# Designing a minibinder for a YCII-related protein

The target is a YCII-related domain-containing protein from Gammaproteobacteria.

Target sequence: MHILAIIWQPNKNWLALSAEQQLDYLRTLDTPINSARALGMVVLGWSAVDSRVPKTPSNTFIGVFAMQTAEGIIELEKAVAQSDWYHYFDSTNISASLQGMNEAQPHKVYAKLLQLNAD

Starting 66-residue minibinder: NPEEEAEAIFQEKKRIFRRYAASKDPEERGRDLATLKRLARRILRDDSSSFFAKNAAKNFLLFLAQ

In silico complex, binder last:
């Protein structure tokens, strides 16, 4: 399972728009997102970052997506780049292939990721 | 095996969806849309289809057919 987390903050270009202009822009995102969903992207959801958790950024939002293959991440990024997203938002992409969902000994996963000999 | 056959159907649906999205010919789009709907229903009925394939088929029927 491949995960993409998009972590983003509105910038001054976003804040300079009227509320109507902001909503009009957000509506343009529906088509590329729903096209990616038809190709197998799963939206886990969107949220403001929960400030109750220590060491969290302020004024920050997250979207989390899952994909069967890493190729779907490349297609989504192309759509995001064509949408003016980076003009309006300071955005960070975190993409990873997740493993170990059923691992009873999580240290074996950490050791493998850190390139330690766990055999 | 059933899982490999189910995955092949999902890959074919993805290929046809990309052709449908890129085409400007109404007759080509109409034929591909009909094929996509049939493949989506087949995927939803097939217990060997992956979670990703079923989610894609559901979203296609819900969002892109509007």
């Amino acid at each position: 399972m491949h995960i993409l987390a998009i972590i983003w903050q509105p910038n001054k270009n976003w804040l300079a728009l009227s509320a109507e202009q902001q909503l009009d822009y957000l509506r343009t995102l529906d088509t590329p997102i729903n096209s990616a969903r038809a190709l197998g992207m799963v939206v886990l959801g969107w949220s403001a970052v929960d400030s109750r958790v220590p060491k969290t950024p302020s004024n920050t939002f997250i979207g989390v997506f899952a994909m069967q293959t890493a190729e779907g991440i490349i297609e989504l990024e192309k759509a995001v780049a064509q949408s003016d997203w980076y003009h309006y938002f300071d955005s960070t992409n975190i993409s990873a292939s997740l493993q170990g969902m059923n691992e009873a000994q999580p240290h074996k996963v950490y050791a493998k990721l850190l390139q330690l000999n766990a055999d | 095996n059933p899982e490999e056959e189910a995955e092949a159907i999902f890959q074919e649906k993805k290929r046809i969806f990309r052709r449908y999205a890129a085409s400007k010919d109404p007759e080509e789009r109409g034929r591909d849309l009909a094929t996509l709907k049939r493949l989506a229903r087949r995927i939803l009925r097939d217990d060997s289809s992956s979670f990703f394939a079923k989610n894609a088929a559901k979203n296609f029927l819900l969002f892109l057919a509007q």

The target's site includes helical residues Asn34, Ser35, Arg37, Ala38, Leu39 and Glu75, strand residues Met41, Val42, Ala66 and Met67, and loop residues Met1, Gly40 and Gln68. The binder meets it with helices 1 and 3.

All structures and binding outcomes here are computed, and none is measured. Mutations are always in the binder, and each mutant is built from and compared with the best design so far, called the working design.

## Around target Ala38 and Val42

Problem: Binder Lys13, in helix 1, hydrogen-bonds to the backbone of target Ala38. What does K13Y do?

Solution: It is predicted to be neutral and is not kept. Tyrosine makes the same bond, so one donor apparently replaces another, while nearby contacts are both gained and lost.

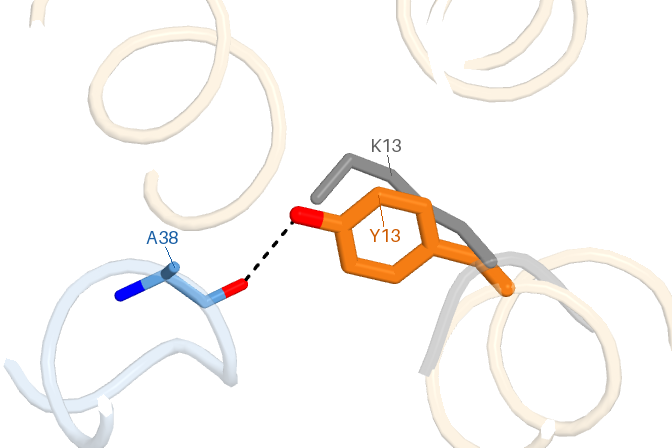
K13Y beside target Ala38, with the old side chain gray, the new one orange and target residues blue. The close-ups each come from a single predicted structure, whose polar contacts are dashed; some don't hold up in repeat predictions, and the text doesn't count them.

Problem: Loop residue Ser50 grazes target Gln68. In helix 3, Phe52 lies against target Met1, Val42, Ala66, Met67 and Gln68, and Ala56 against Ala38. How do S50N, F52W and A56G fare together?

Solution: The score is essentially level, so none is retained. Trp52 covers the same patch, and Asn50 and Gly56 make only glancing contact. New bonds to the target's backbone may be offset by losses, including binder Glu7's bond to target Gln68.

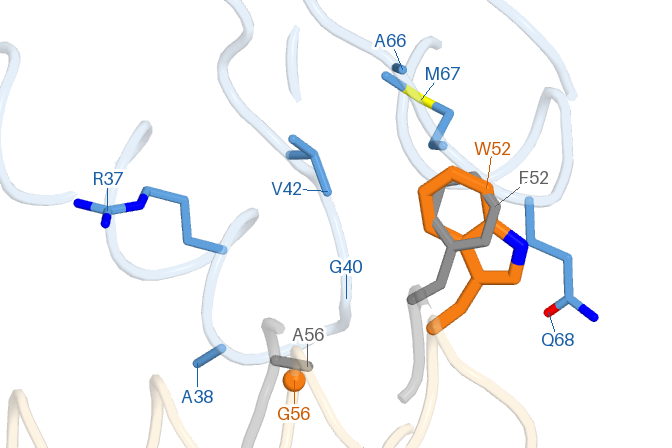
F52W and A56G near target Ala38, Val42, Met67 and Gln68.

Problem: Gln11 has no steady partner, Lys14 rests on target Leu39, and Phe51 on target Val42. What follows from Q11N, K14W and F51M?

Solution: The mutant is far inferior by the score. No reliable binding arrangement emerges, leaving the cause unclear.

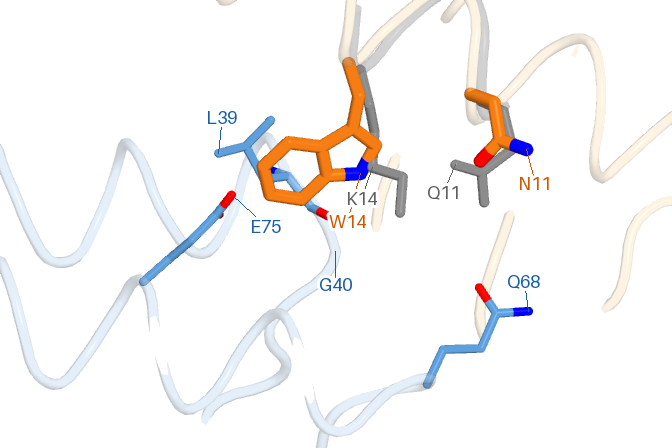
K14W and Q11N overlaid on the working design's pose, near target Leu39, Gln68 and Glu75.

Problem: Asn55, in helix 3, sits against target Val42. What is the effect of N55E?

Solution: It is predicted to destabilize the complex greatly, and the binder's placement becomes uncertain. A charge beside nonpolar valine may be costly in this design.

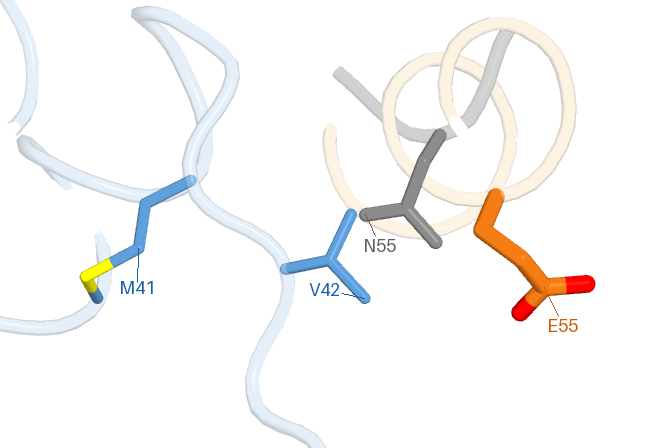
N55E beside target Met41 and Val42.

Problem: Ser50, Asn55 and Ala56 touch target Gln68 (lightly), Val42 and Ala38, respectively. What about S50Y, N55D and A56L?

Solution: The set is predicted to be strongly deleterious, with no dependable pose. Leucine could crowd the target's helix, but the charge at 55 or the tyrosine could also be responsible.

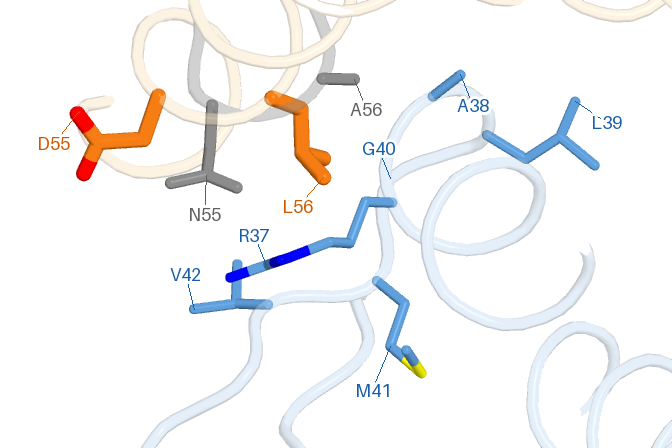
A56L and N55D overlaid on the working design's pose, near target Ala38, Gly40 and Val42.

## Between target Leu39 and Gln68

Problem: Phe10, in helix 1, only brushes target Leu39, Gly40 and Gln68, while Lys13 and Ala56 contact target Ala38. How do F10W, K13Y and A56G perform?

Solution: This mutant is superior by the score and becomes the working design. Trp10 settles against Leu39 and Gly40, Tyr13 keeps the backbone bond, and binder Asn55 gains one to target Met41. The larger ring plausibly fills a gap, although its contribution is not isolated.

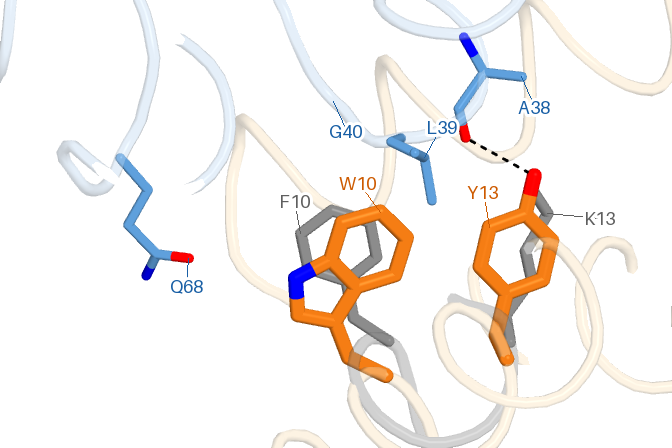
F10W and K13Y near target Ala38, Leu39, Gly40 and Gln68.

Problem: Phe52 now contacts target Val42, Ala66, Met67 and Gln68. What does F52W do alone?

Solution: It is predicted to stabilize the complex and joins the working design. Tryptophan also reaches target Met1, and binder Asn55 trades its Val42 contact for a backbone bond to target Gly40. The broader ring seems to suit this mostly nonpolar patch, though the earlier mutant containing it showed no net gain.

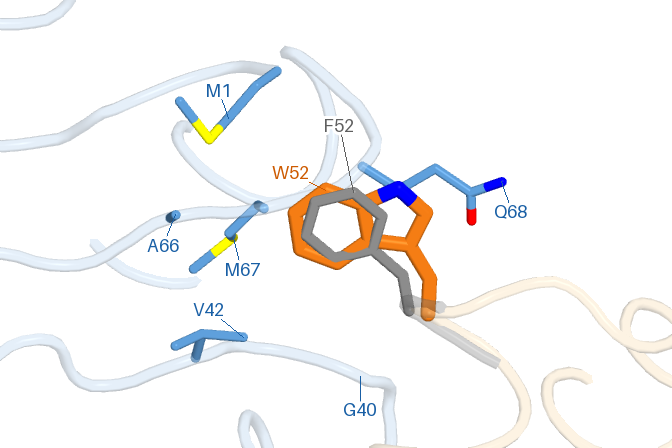
F52W near target Met1, Val42, Ala66, Met67 and Gln68.

Problem: Trp10 lies on target Leu39 and Gly40 and now hydrogen-bonds to Gln68, while Ala57 skims target Ala38. What happens with W10R and A57Q?

Solution: The predicted effect is severely deleterious, and no convincing pose remains. Flexible, charged arginine may replace the flat ring poorly, but Gln57 could contribute.

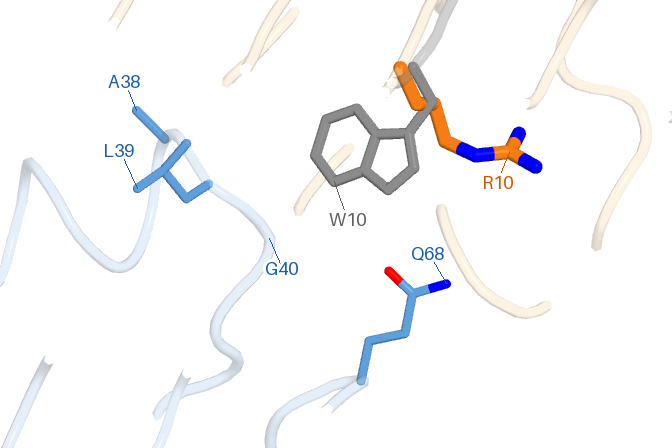
W10R overlaid on the working design's pose, near target Leu39, Gly40 and Gln68.

## Along helix 3 and across to helix 1

Problem: Phe51 touches target Val42, Gly56 lies lightly against target Arg37 through Gly40, and Phe63 meets target Asn34 and Arg37. What do F51Y, G56Q and F63N do?

Solution: By the score they are far inferior, with no trustworthy placement. As with leucine earlier, a large side chain at 56 may not fit, though neither was tested alone.

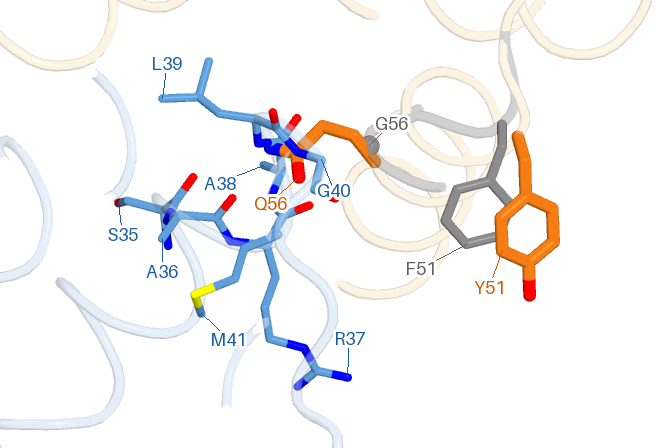
G56Q and F51Y overlaid on the working design's pose, near target Arg37 through Met41.

Problem: Asn55 now bonds to the backbone of target Gly40 and Met41. What is the effect of N55E here?

Solution: It is predicted to be neutral, and asparagine stays. Glutamate gives up both bonds and rests on target Val42. The contacts do not explain the contrast with the earlier N55E mutant; perhaps the remodelled interface is more forgiving.

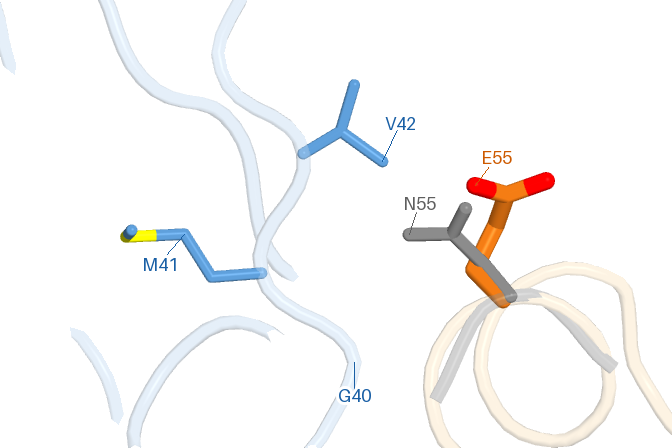
N55E beside target Gly40, Met41 and Val42.

Problem: Trp10 spans target Leu39, Gly40 and Gln68, Trp52 covers the patch around Met67, and Phe63 meets Asn34 and Arg37. How do W10L, W52F and F63L fare?

Solution: Substantial destabilization is predicted. Leu10 only grazes Gln68, Phe52 keeps the same partners, and Leu63 holds only Asn34. Lost packing and hydrogen bonding at 10 are a likely factor.

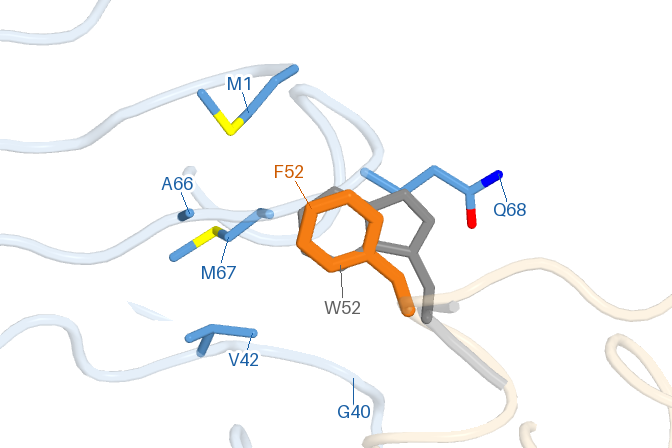
W52F near target Met1, Val42, Ala66, Met67 and Gln68.

Problem: Tyr13 bonds to the backbone of target Ala38. Asn59 lies against target Arg37 and bonds to its backbone. What comes of Y13F and N59E?

Solution: The pair is inferior by the score. Both bonds vanish, as do binder Asn55's backbone bonds. Glu59 still touches Arg37 but forms no salt bridge, and its carboxylate cannot donate a hydrogen bond as the amide could.

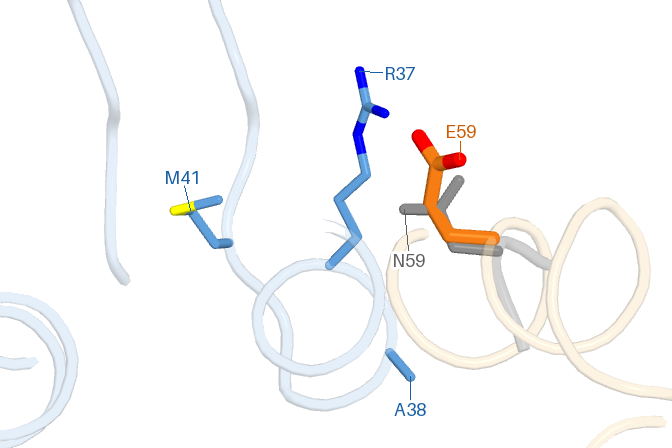
N59E near target Arg37, Ala38 and Met41.

Problem: Tyr13 reaches the backbone of target Ala38 through its hydroxyl. What does Y13F do alone?

Solution: The mutation is predicted to be deleterious. Phenylalanine makes only faint contact with Ala38. Since lysine and tyrosine both bond here and performed alike, the donor appears to matter more than the ring.

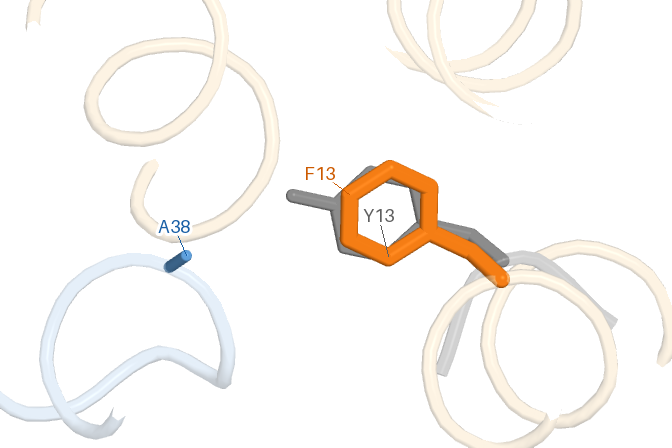
Y13F beside target Ala38.

Problem: Trp10 engages target Leu39, Gly40 and Gln68, and Phe17 covers target Ser35, Ala38 and Leu39. What about W10F with F17M?

Solution: Together they are predicted to destabilize the complex. Phe10 loses the hydrogen bond and most packing, and Met17 retains only Leu39. Either loss could explain the result.

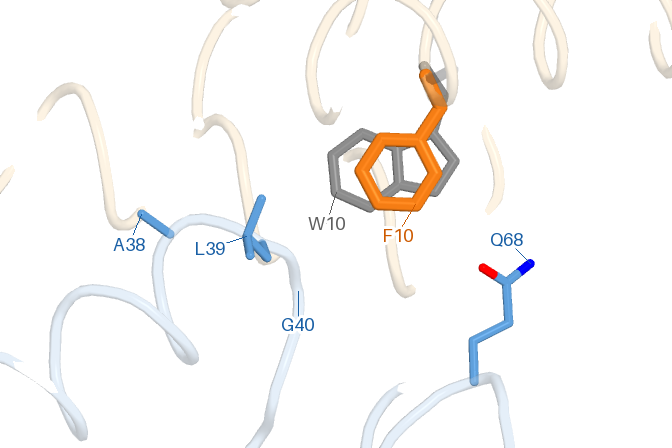
W10F near target Leu39, Gly40 and Gln68.

## Along the target's Asn34 to Val42 stretch

Problem: Phe60 rests on target Ala38, and Phe63 on target Asn34 and Arg37. How do F60T and F63I perform?

Solution: This mutant is markedly inferior by the score. Ile63 keeps both partners, but Thr60 scarcely reaches Ala38. Lost nonpolar cover may be responsible, and both β-branched replacements could also weaken the helix.

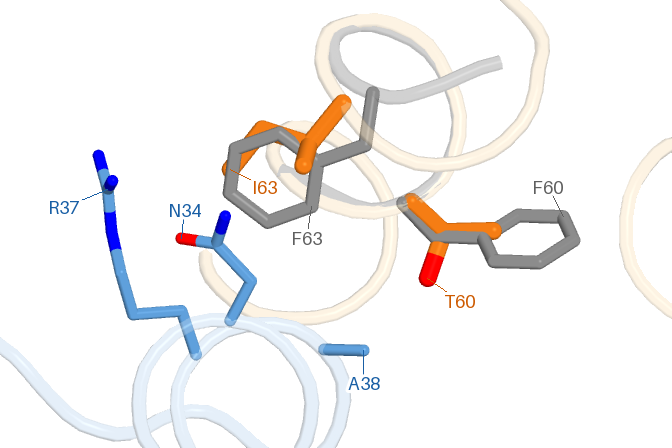
F63I and F60T near target Asn34, Arg37 and Ala38.

Problem: Tyr13 bonds to target Ala38, and Lys14 lies on target Leu39. What do Y13F and K14Y do?

Solution: They are predicted to be deleterious. Tyr14 keeps the Leu39 contact, while Phe13's missing hydrogen bond could account for the decline by itself.

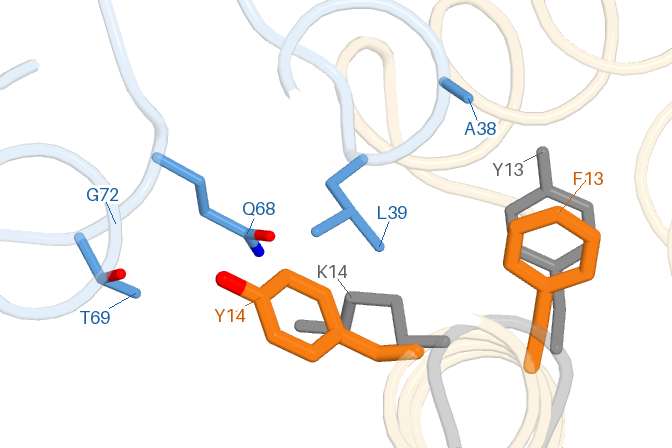
K14Y and Y13F near target Ala38, Leu39 and Gln68.

Problem: Phe51 touches target Val42, and Asn55 bonds to the backbone of target Gly40 and Met41. What follows from F51Y and N55L?

Solution: The complex is predicted to be destabilized. Both new residues rest on Val42, the backbone bonds disappear, and binder Trp10 leaves target Gly40. Glutamate lost those bonds without penalty, so their loss is not a full explanation.

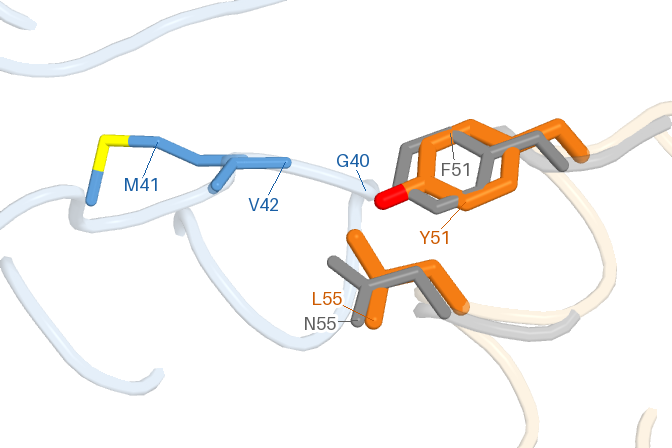
N55L and F51Y near target Gly40, Met41 and Val42.

Problem: Leu62 has no steady partner, while Phe63 contacts target Asn34 and Arg37. What is the effect of L62E and F63L?

Solution: The pair is predicted to be beneficial and enters the working design. Glu62 makes no steady contact, Leu63 keeps only Asn34, and binder Trp10 leaves target Gly40, but binder Asn59 gains another hydrogen bond to Arg37. The smaller leucine may give Arg37 room, or glutamate may attract it from a distance; neither mutation is isolated.

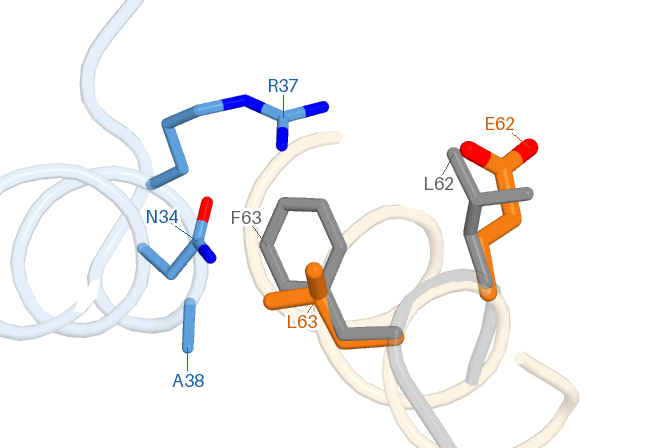
F63L and L62E near target Asn34, Arg37 and Ala38.

## What this target wants

The best design carries F10W, K13Y, F52W, A56G, L62E and F63L. It is far superior to the start by the score, and its interface is predicted with confidence.

Final sequence: NPEEEAEAIWQEYKRIFRRYAASKDPEERGRDLATLKRLARRILRDDSSSFWAKNGAKNFLELLAQ

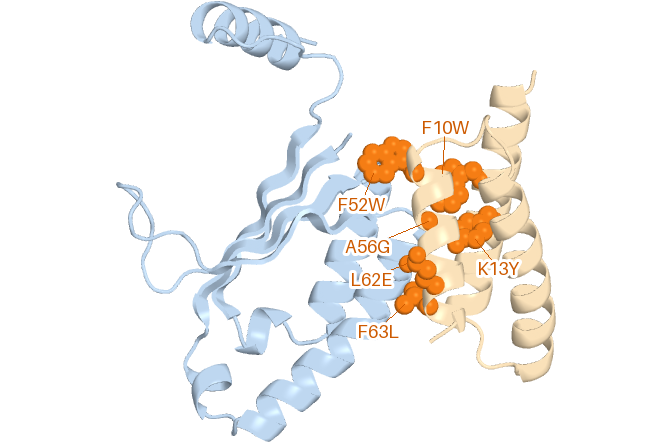
The final complex, with the target pale blue, the binder pale orange and side chains that differ from the start as orange spheres.

In helix 1, the predictions favor tryptophan at 10 for target Leu39 and Gln68, and a hydrogen-bond donor at 13 for the Ala38 backbone. Binder Lys14, Phe17 and Arg18 surround Leu39, with Arg18 also forming a salt bridge to target Glu75.

In helix 3, they favor tryptophan at 52 on the patch around target Met67, with phenylalanines retained at 51 for Val42 and at 60 for Ala38. Asparagines at 55 and 59 bond to the target's backbone, although the need for Asn55 depends on context. Position 56 appears to suit a tiny residue, and leucine serves at 63 when paired with Glu62.

The predictions argue against removing the donor at 13. Less certainly, because these mutations came in groups, they also disfavor replacing Trp10, shrinking the rings at 17 or 60, adding bulk at 56 and placing glutamate at 59.